User: How does a small helical protein grip a surface where exposed hydrophobic side chains lie among charged ones? My target is 30S ribosomal protein S1 from Streptomycetaceae.

Target sequence: MSAYSWPYENGRPTPAGGDAAWTATVRALPVGTPVAGEVVGRQPFGAFLAVDGHPQAVGLARIDRMPRCRELPLVGERVTGEVVWHADHQHQVGIELSEWAEHEDLLPGFAERVGQVVAGTVTKRTPLGYFVGVADCVEGLVPVTGAAEDPAGTVRVGQEVAVRIVAVECEARRVLLSAEEVAPGGLAGRGGDGPEAG

Starting minibinder: STPEEVLERNALDETRQLRGEGEHGENPRKAMRQFFVFIVVFRKPFEKLAAKLAKSSDGDDQAAYAFLKMSLDFLQ

Predicted structure:
Amino acid sequence: MSAYSWPYENGRPTPAGGDAAWTATVRALPVGTPVAGEVVGRQPFGAFLAVDGHPQAVGLARIDRMPRCRELPLVGERVTGEVVWHADHQHQVGIELSEWAEHEDLLPGFAERVGQVVAGTVTKRTPLGYFVGVADCVEGLVPVTGAAEDPAGTVRVGQEVAVRIVAVECEARRVLLSAEEVAPGGLAGRGGDGPEAG
Amino acid sequence: STPEEVLERNALDETRQLRGEGEHGENPRKAMRQFFVFIVVFRKPFEKLAAKLAKSSDGDDQAAYAFLKMSLDFLQ
Repeated sequence: MSAYSWPYENGRPTPAGGDAAWTATVRALPVGTPVAGEVVGRQPFGAFLAVDGHPQAVGLARIDRMPRCRELPLVGERVTGEVVWHADHQHQVGIELSEWAEHEDLLPGFAERVGQVVAGTVTKRTPLGYFVGVADCVEGLVPVTGAAEDPAGTVRVGQEVAVRIVAVECEARRVLLSAEEVAPGGLAGRGGDGPEAG
Repeated sequence: STPEEVLERNALDETRQLRGEGEHGENPRKAMRQFFVFIVVFRKPFEKLAAKLAKSSDGDDQAAYAFLKMSLDFLQ
């Protein structure tokens, strides 16, 4: 069936016990504790984990800690990670997966390059604009700029393009791009015979 | 159509498409992350859309409203 539940249609994992159980969980799983567990739920914002040895704990691996080029693990997958925070209001233990911690985050470097034109590859077309991969794990949006314009009408998935970095919001993991005039000696302005999309 | 009306229509289409992809899509997480980027960039059209959908008696509109409202609240 669906890989996601909207909004919590498959049930949100609820931690067992009340405040005393939460206090015990925090004590047993301080920040920095290595953990292993199984994915027991998925939401657009992250994956819920059952934590080995801690049946009352509910782990959450949030998407804001996940490199853009990675995927949330599937329900039933076994994972490892490290405790990185405690969500006192939700009684949830924040987990950064081991696979995620090993990945370099390139977004801060891109934030320093606002105004620059960079090479990228079109990754998705929609009526609201198109996405461009501009580095490993970095994707940005070239938004539609007019009422009747289809900005994806001349680009294809897989096409190499030149785009200007307009804004980078690191905490929202958002990169805003604009179409730039393709420099004659820079990127190939003639996409054409590139790899097939789809 | 005005530019705002076109953006609202496109926002509705994207909301409906992503809701369907969330149930049947091949990469629902990537689609959801991309949808969040659209909401941040086109906030006002999505908010206007939510207000219209909230008033509709149509079942498909109410399903789209629930999905969109949850997404807007997540991004507060």

Model: It has to cover the greasy patches without burying unpaired charges. Every structure here, and every gain, loss or tie, is computed rather than measured.

User: In the binder, does Glu14 to Asp with Phe42 to Gly affect binding at all?

Model: Yes, predicted binding weakens greatly, so the starting design remains the baseline. Glu14 in helix 1 touches target Leu128, while Phe42, in a loop, covers target Leu128, Pro143 and Val144. The mutant has no reliable placement. Losing the ring is a plausible cause, but neither replacement is tested alone.

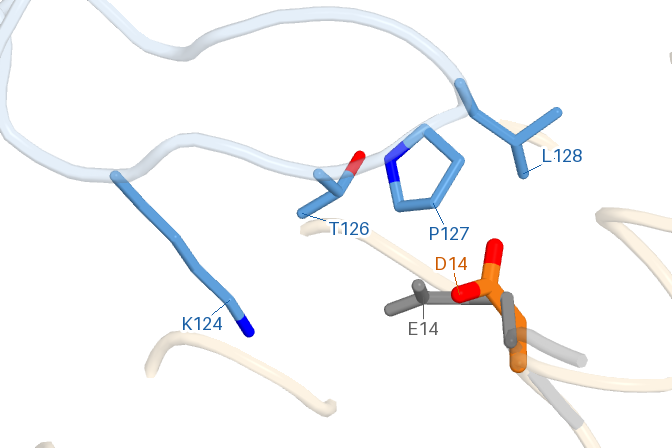
Glu14 to Asp overlaid on the baseline pose, old side chain gray, new orange, and target Lys124, Thr126, Pro127 and Leu128 blue. Throughout, dashed lines are the polar contacts of just the one model drawn; a bond that most other predictions lack is treated as absent in the text.

User: True or false: Asn10 to Met with Phe36 to Val makes a weaker binder.

Model: True, it is predicted to be far weaker. Asn10 in helix 1 rests on target Pro127 and Leu128, and Phe36 in helix 2 only grazes target Pro44. The mutant does not dock convincingly, leaving no new contacts to explain the loss.

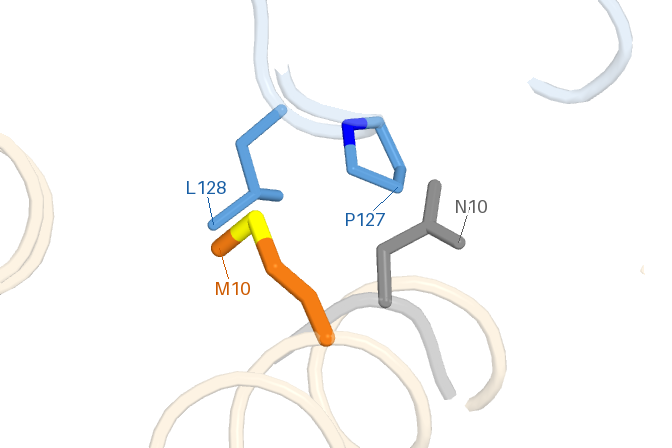
Asn10 to Met overlaid on the baseline pose, beside target Pro127 and Leu128.

User: Say whether combining Val6 to Trp, Glu23 to His and Phe67 to Met hurts or helps.

Model: It hurts predicted binding badly, leaving the pose uncertain. In helix 1, Val6 meets target Ala147 and Glu23 brushes the target's N-terminus; Phe67 in helix 4 has no steady partner. Tryptophan may be too bulky, though the three effects cannot be separated.

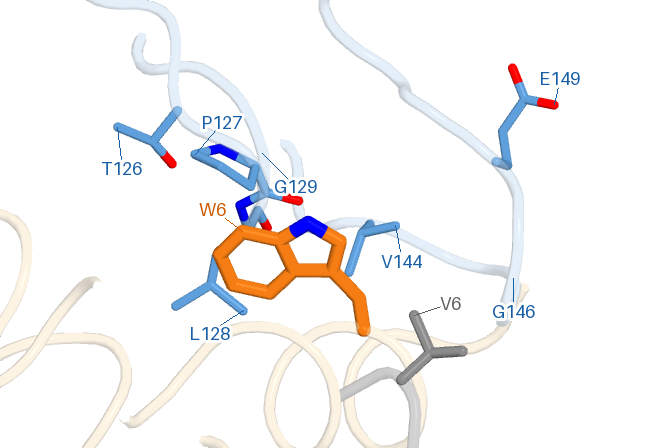
Val6 to Trp overlaid on the baseline pose, near target Pro127, Leu128 and Val144.

User: My colleague thinks Phe36 to Leu with Phe74 to Ala binds more poorly. Is that so?

Model: Yes, much more poorly in the prediction, with no dependable pose. Phe74 in helix 4 lies against target Phe45, and alanine probably cannot reach it, although the replacement at 36 may contribute.

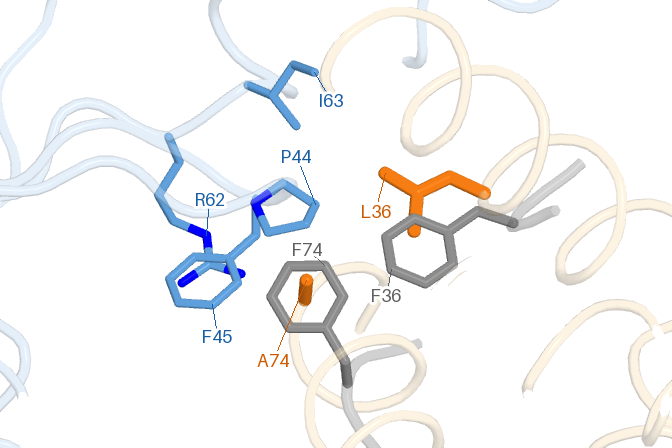
Phe36 to Leu and Phe74 to Ala, with target Pro44, Phe45, Arg62 and Ile63.

User: Is Phe38 to Leu an improvement?

Model: Yes, a large predicted improvement, and it becomes the baseline. Leucine in helix 2 touches the same target residues as the ring did: Thr126, Leu128, Phe131 and Leu141. The smaller side chain may seat better on this mostly hydrophobic patch. Binder Asn10 also gains a hydrogen bond to the target's Pro127 backbone.

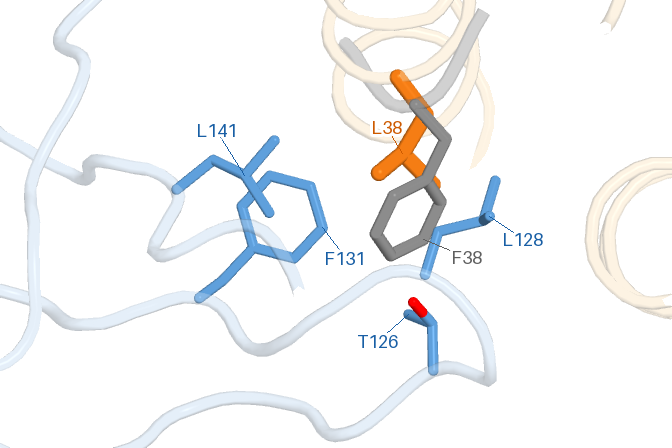
Phe38 to Leu among target Thr126, Leu128, Phe131 and Leu141.

User: Characterise the effect of Val41 to Phe with Phe67 to Ser.

Model: Neutral: modelled binding is about the same, and the baseline stays. Phe41 in helix 2 keeps target Leu141 and adds Leu176, while Ser67 gives up the contacts Phe67 now makes with target Tyr4 and Trp6. Gain and loss might cancel.

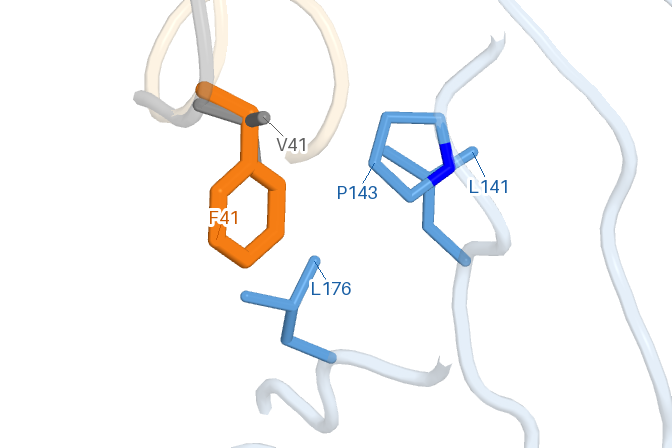
Val41 to Phe with target Leu141, Pro143 and Leu176.

User: Does Gln34 to Glu with Phe74 to Leu do anything?

Model: Not really, the prediction is neutral. In helix 2, Gln34 hydrogen-bonds to target Lys124 and Glu139. Glutamate forms a salt bridge with the lysine but sits near Glu139's like charge, perhaps an even trade. Leu74 still touches target Phe45.

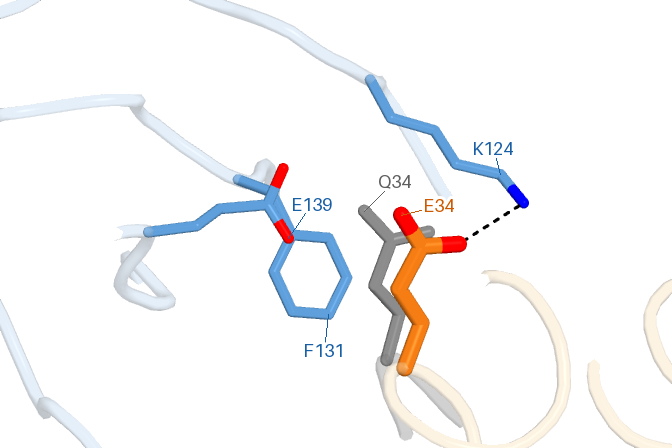
Gln34 to Glu with target Lys124, Phe131 and Glu139.

User: True or false: Arg33 to Tyr with Gln62 to Arg weakens binding.

Model: False; computed binding barely shifts. Tyr33 in helix 2 keeps target Ile63 and avoids arginine's like-charge encounter with target Arg68, but loses a hydrogen bond to that residue's backbone. Binder position 62 has no lasting contact either way.

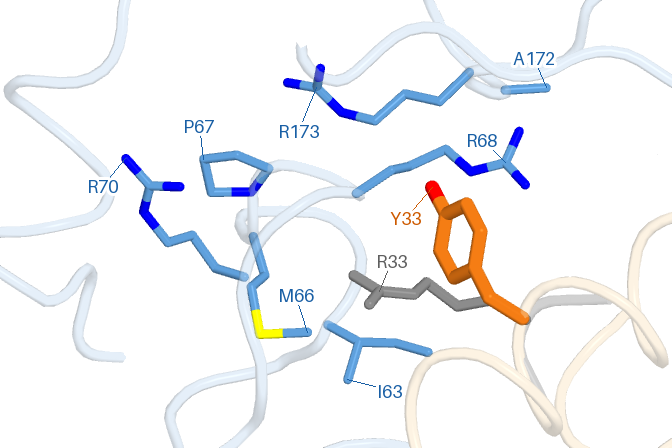
Arg33 to Tyr near target Ile63, Arg68 and Arg173.

User: Do Asn10 to Ile, Tyr65 to Val and Phe74 to Met together hurt or help?

Model: They hurt greatly in the prediction, and no trustworthy pose emerges. Isoleucine's side chain cannot make Asn10's hydrogen bond to target Pro127, and methionine replaces a ring lying on target Phe45 and Arg62. Either could matter, as could Tyr65 in helix 4, despite its lack of steady target contact.

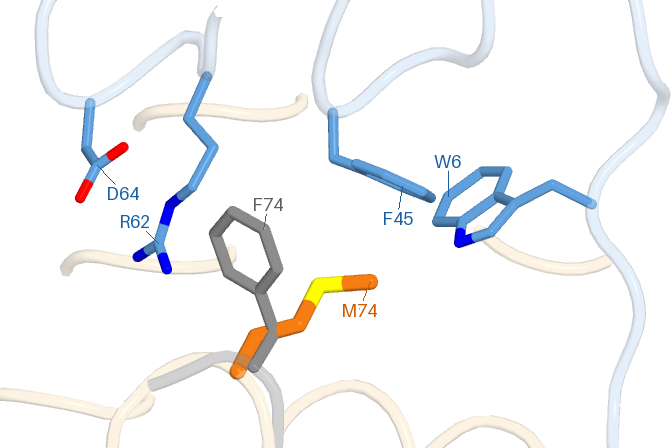
Phe74 to Met overlaid on the baseline pose, near target Trp6, Phe45 and Arg62.

User: My colleague expects poorer binding from Glu21 to Pro, Gln62 to Met and Tyr65 to Phe. Do you agree?

Model: No, predicted binding is comparable. Helix 1 loses Glu21's salt bridge to target Lys124, but binder Glu14 picks one up with that lysine, possibly compensating. Neither helix 4 replacement engages the target.

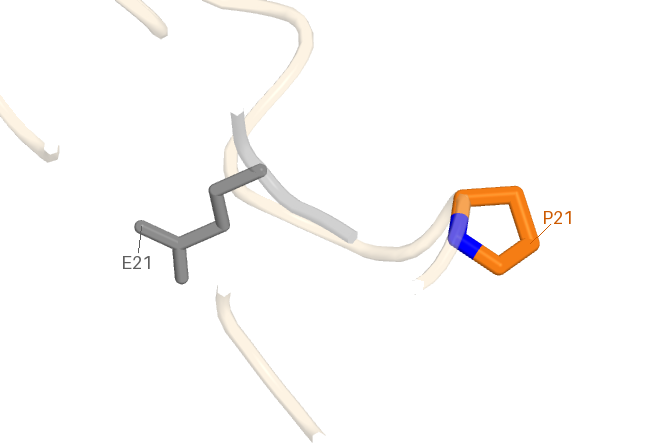
Glu21 to Pro, with the old binder overlaid on the new pose and no target residue close enough to draw.

User: Does Gly22 to Val with Phe36 to Pro represent an improvement?

Model: Yes, predicted binding improves, and both replacements enter the baseline. Val22 in helix 1 only skims target Tyr4, and Pro36 touches target Ile63 as Phe36 did. The binder shifts, bringing its Arg29 against target Leu74 and into a salt bridge with Glu77. Proline may bend helix 2, but the local contacts do not explain the gain.

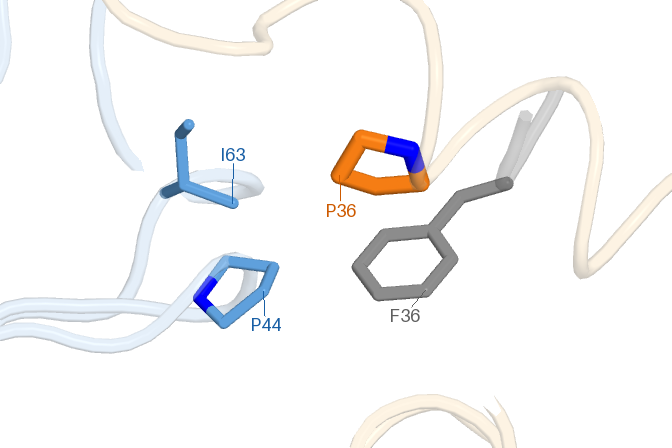
Phe36 to Pro with target Pro44 and Ile63.

User: How would you characterise Phe74 to Leu alone?

Model: Unfavourable: modelled binding suffers, so Phe74 stays. Leucine keeps target Phe45 but loses Leu60, and the pose moves, breaking binder Arg29's bridge to target Glu77. The ring's reach seems to matter in this pose, whereas leucine was tolerated earlier alongside Glu34.

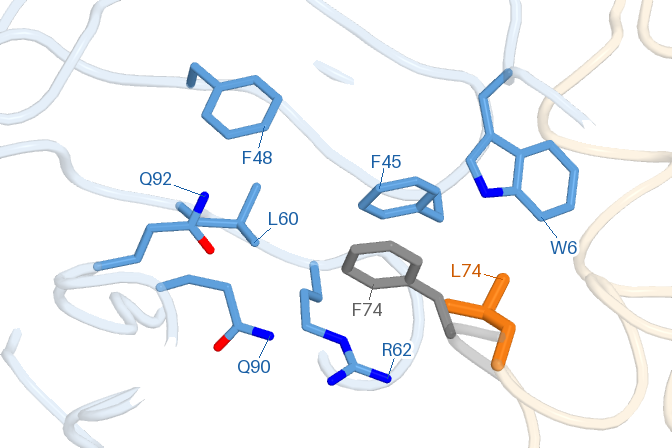
Phe74 to Leu near target Phe45, Leu60 and Arg62.

User: Do Glu14 to Ala, Pro36 to Phe and Val37 to Asp change binding at all?

Model: Yes, they strengthen predicted binding, and this mutant becomes the baseline. Val37 in helix 2 lay against target Phe131, Leu141 and Arg174; aspartate keeps Phe131 and forms salt bridges with Arg68 and Arg174. The restored Phe36 covers target Phe45 as well as Ile63, and Ala14 touches target Leu128 as well as Pro127. Charge pairing plausibly helps, but the pose shifts and no replacement is isolated.

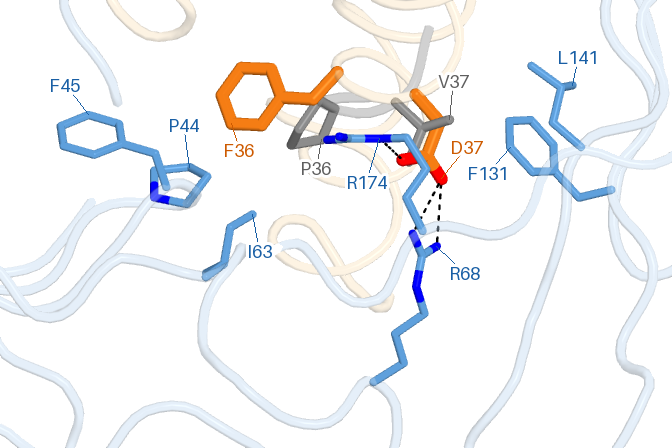
Val37 to Asp and Pro36 to Phe, with target Phe45, Ile63, Arg68, Phe131 and Arg174.

User: True or false: Gln34 to Arg with Val41 to Ser gives a weaker binder.

Model: False; expected binding hardly moves. Arg34 pairs with target Glu139 but approaches the positive Lys124, and binder Lys30 loses its own bridge to Glu139. Ser41 surrenders valine's packing against target Leu141 and Pro143.

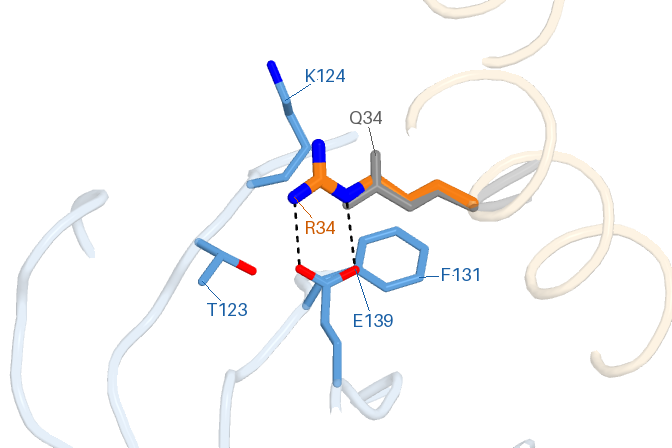
Gln34 to Arg with target Lys124, Phe131 and Glu139.

User: Say whether Gln34 to Glu alone hurts or helps.

Model: Neither, by prediction. Glutamine's hydrogen bonds again give way to attraction to target Lys124 and repulsion from Glu139. Between opposite charges, adding either sign appears to gain little.

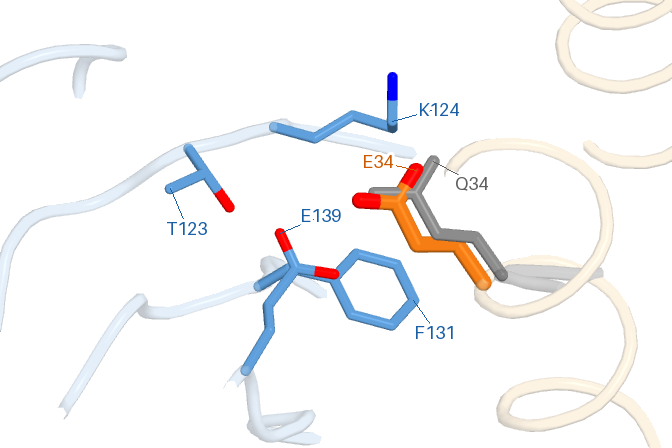
Gln34 to Glu with target Thr123, Lys124, Phe131 and Glu139.

User: Which design comes out best, and what does this target want?

Model: The best carries Glu14 to Ala, Gly22 to Val, Val37 to Asp and Phe38 to Leu, and is predicted to bind far better than the start.

Final sequence: STPEEVLERNALDATRQLRGEVEHGENPRKAMRQFFDLIVVFRKPFEKLAAKLAKSSDGDDQAAYAFLKMSLDFLQ

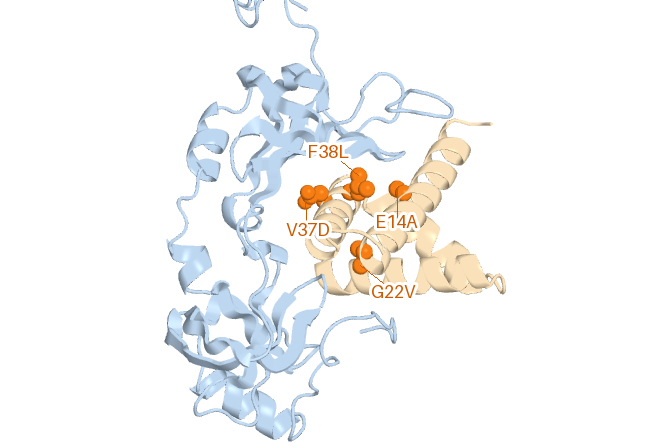
The final complex, target pale blue and binder pale orange, with side chains that differ from the start as orange spheres.

The predictions favor an interface centred on binder helix 2. The clearest preference is leucine over phenylalanine at 38, against target Phe131 and Leu141. With less certainty, they favor aspartate at 37, facing target Arg68 and Arg174, and small nonpolar residues at binder positions 14 and 22. Neutral glutamine suffices at 34.

Around that core, they favor keeping binder Asn10 for the target's Pro127 backbone, and aromatic rings at 42 and 74 for target Leu128 and Phe45 respectively. They argue against stripping those rings or making position 10 hydrophobic, though most of that evidence comes from combined replacements.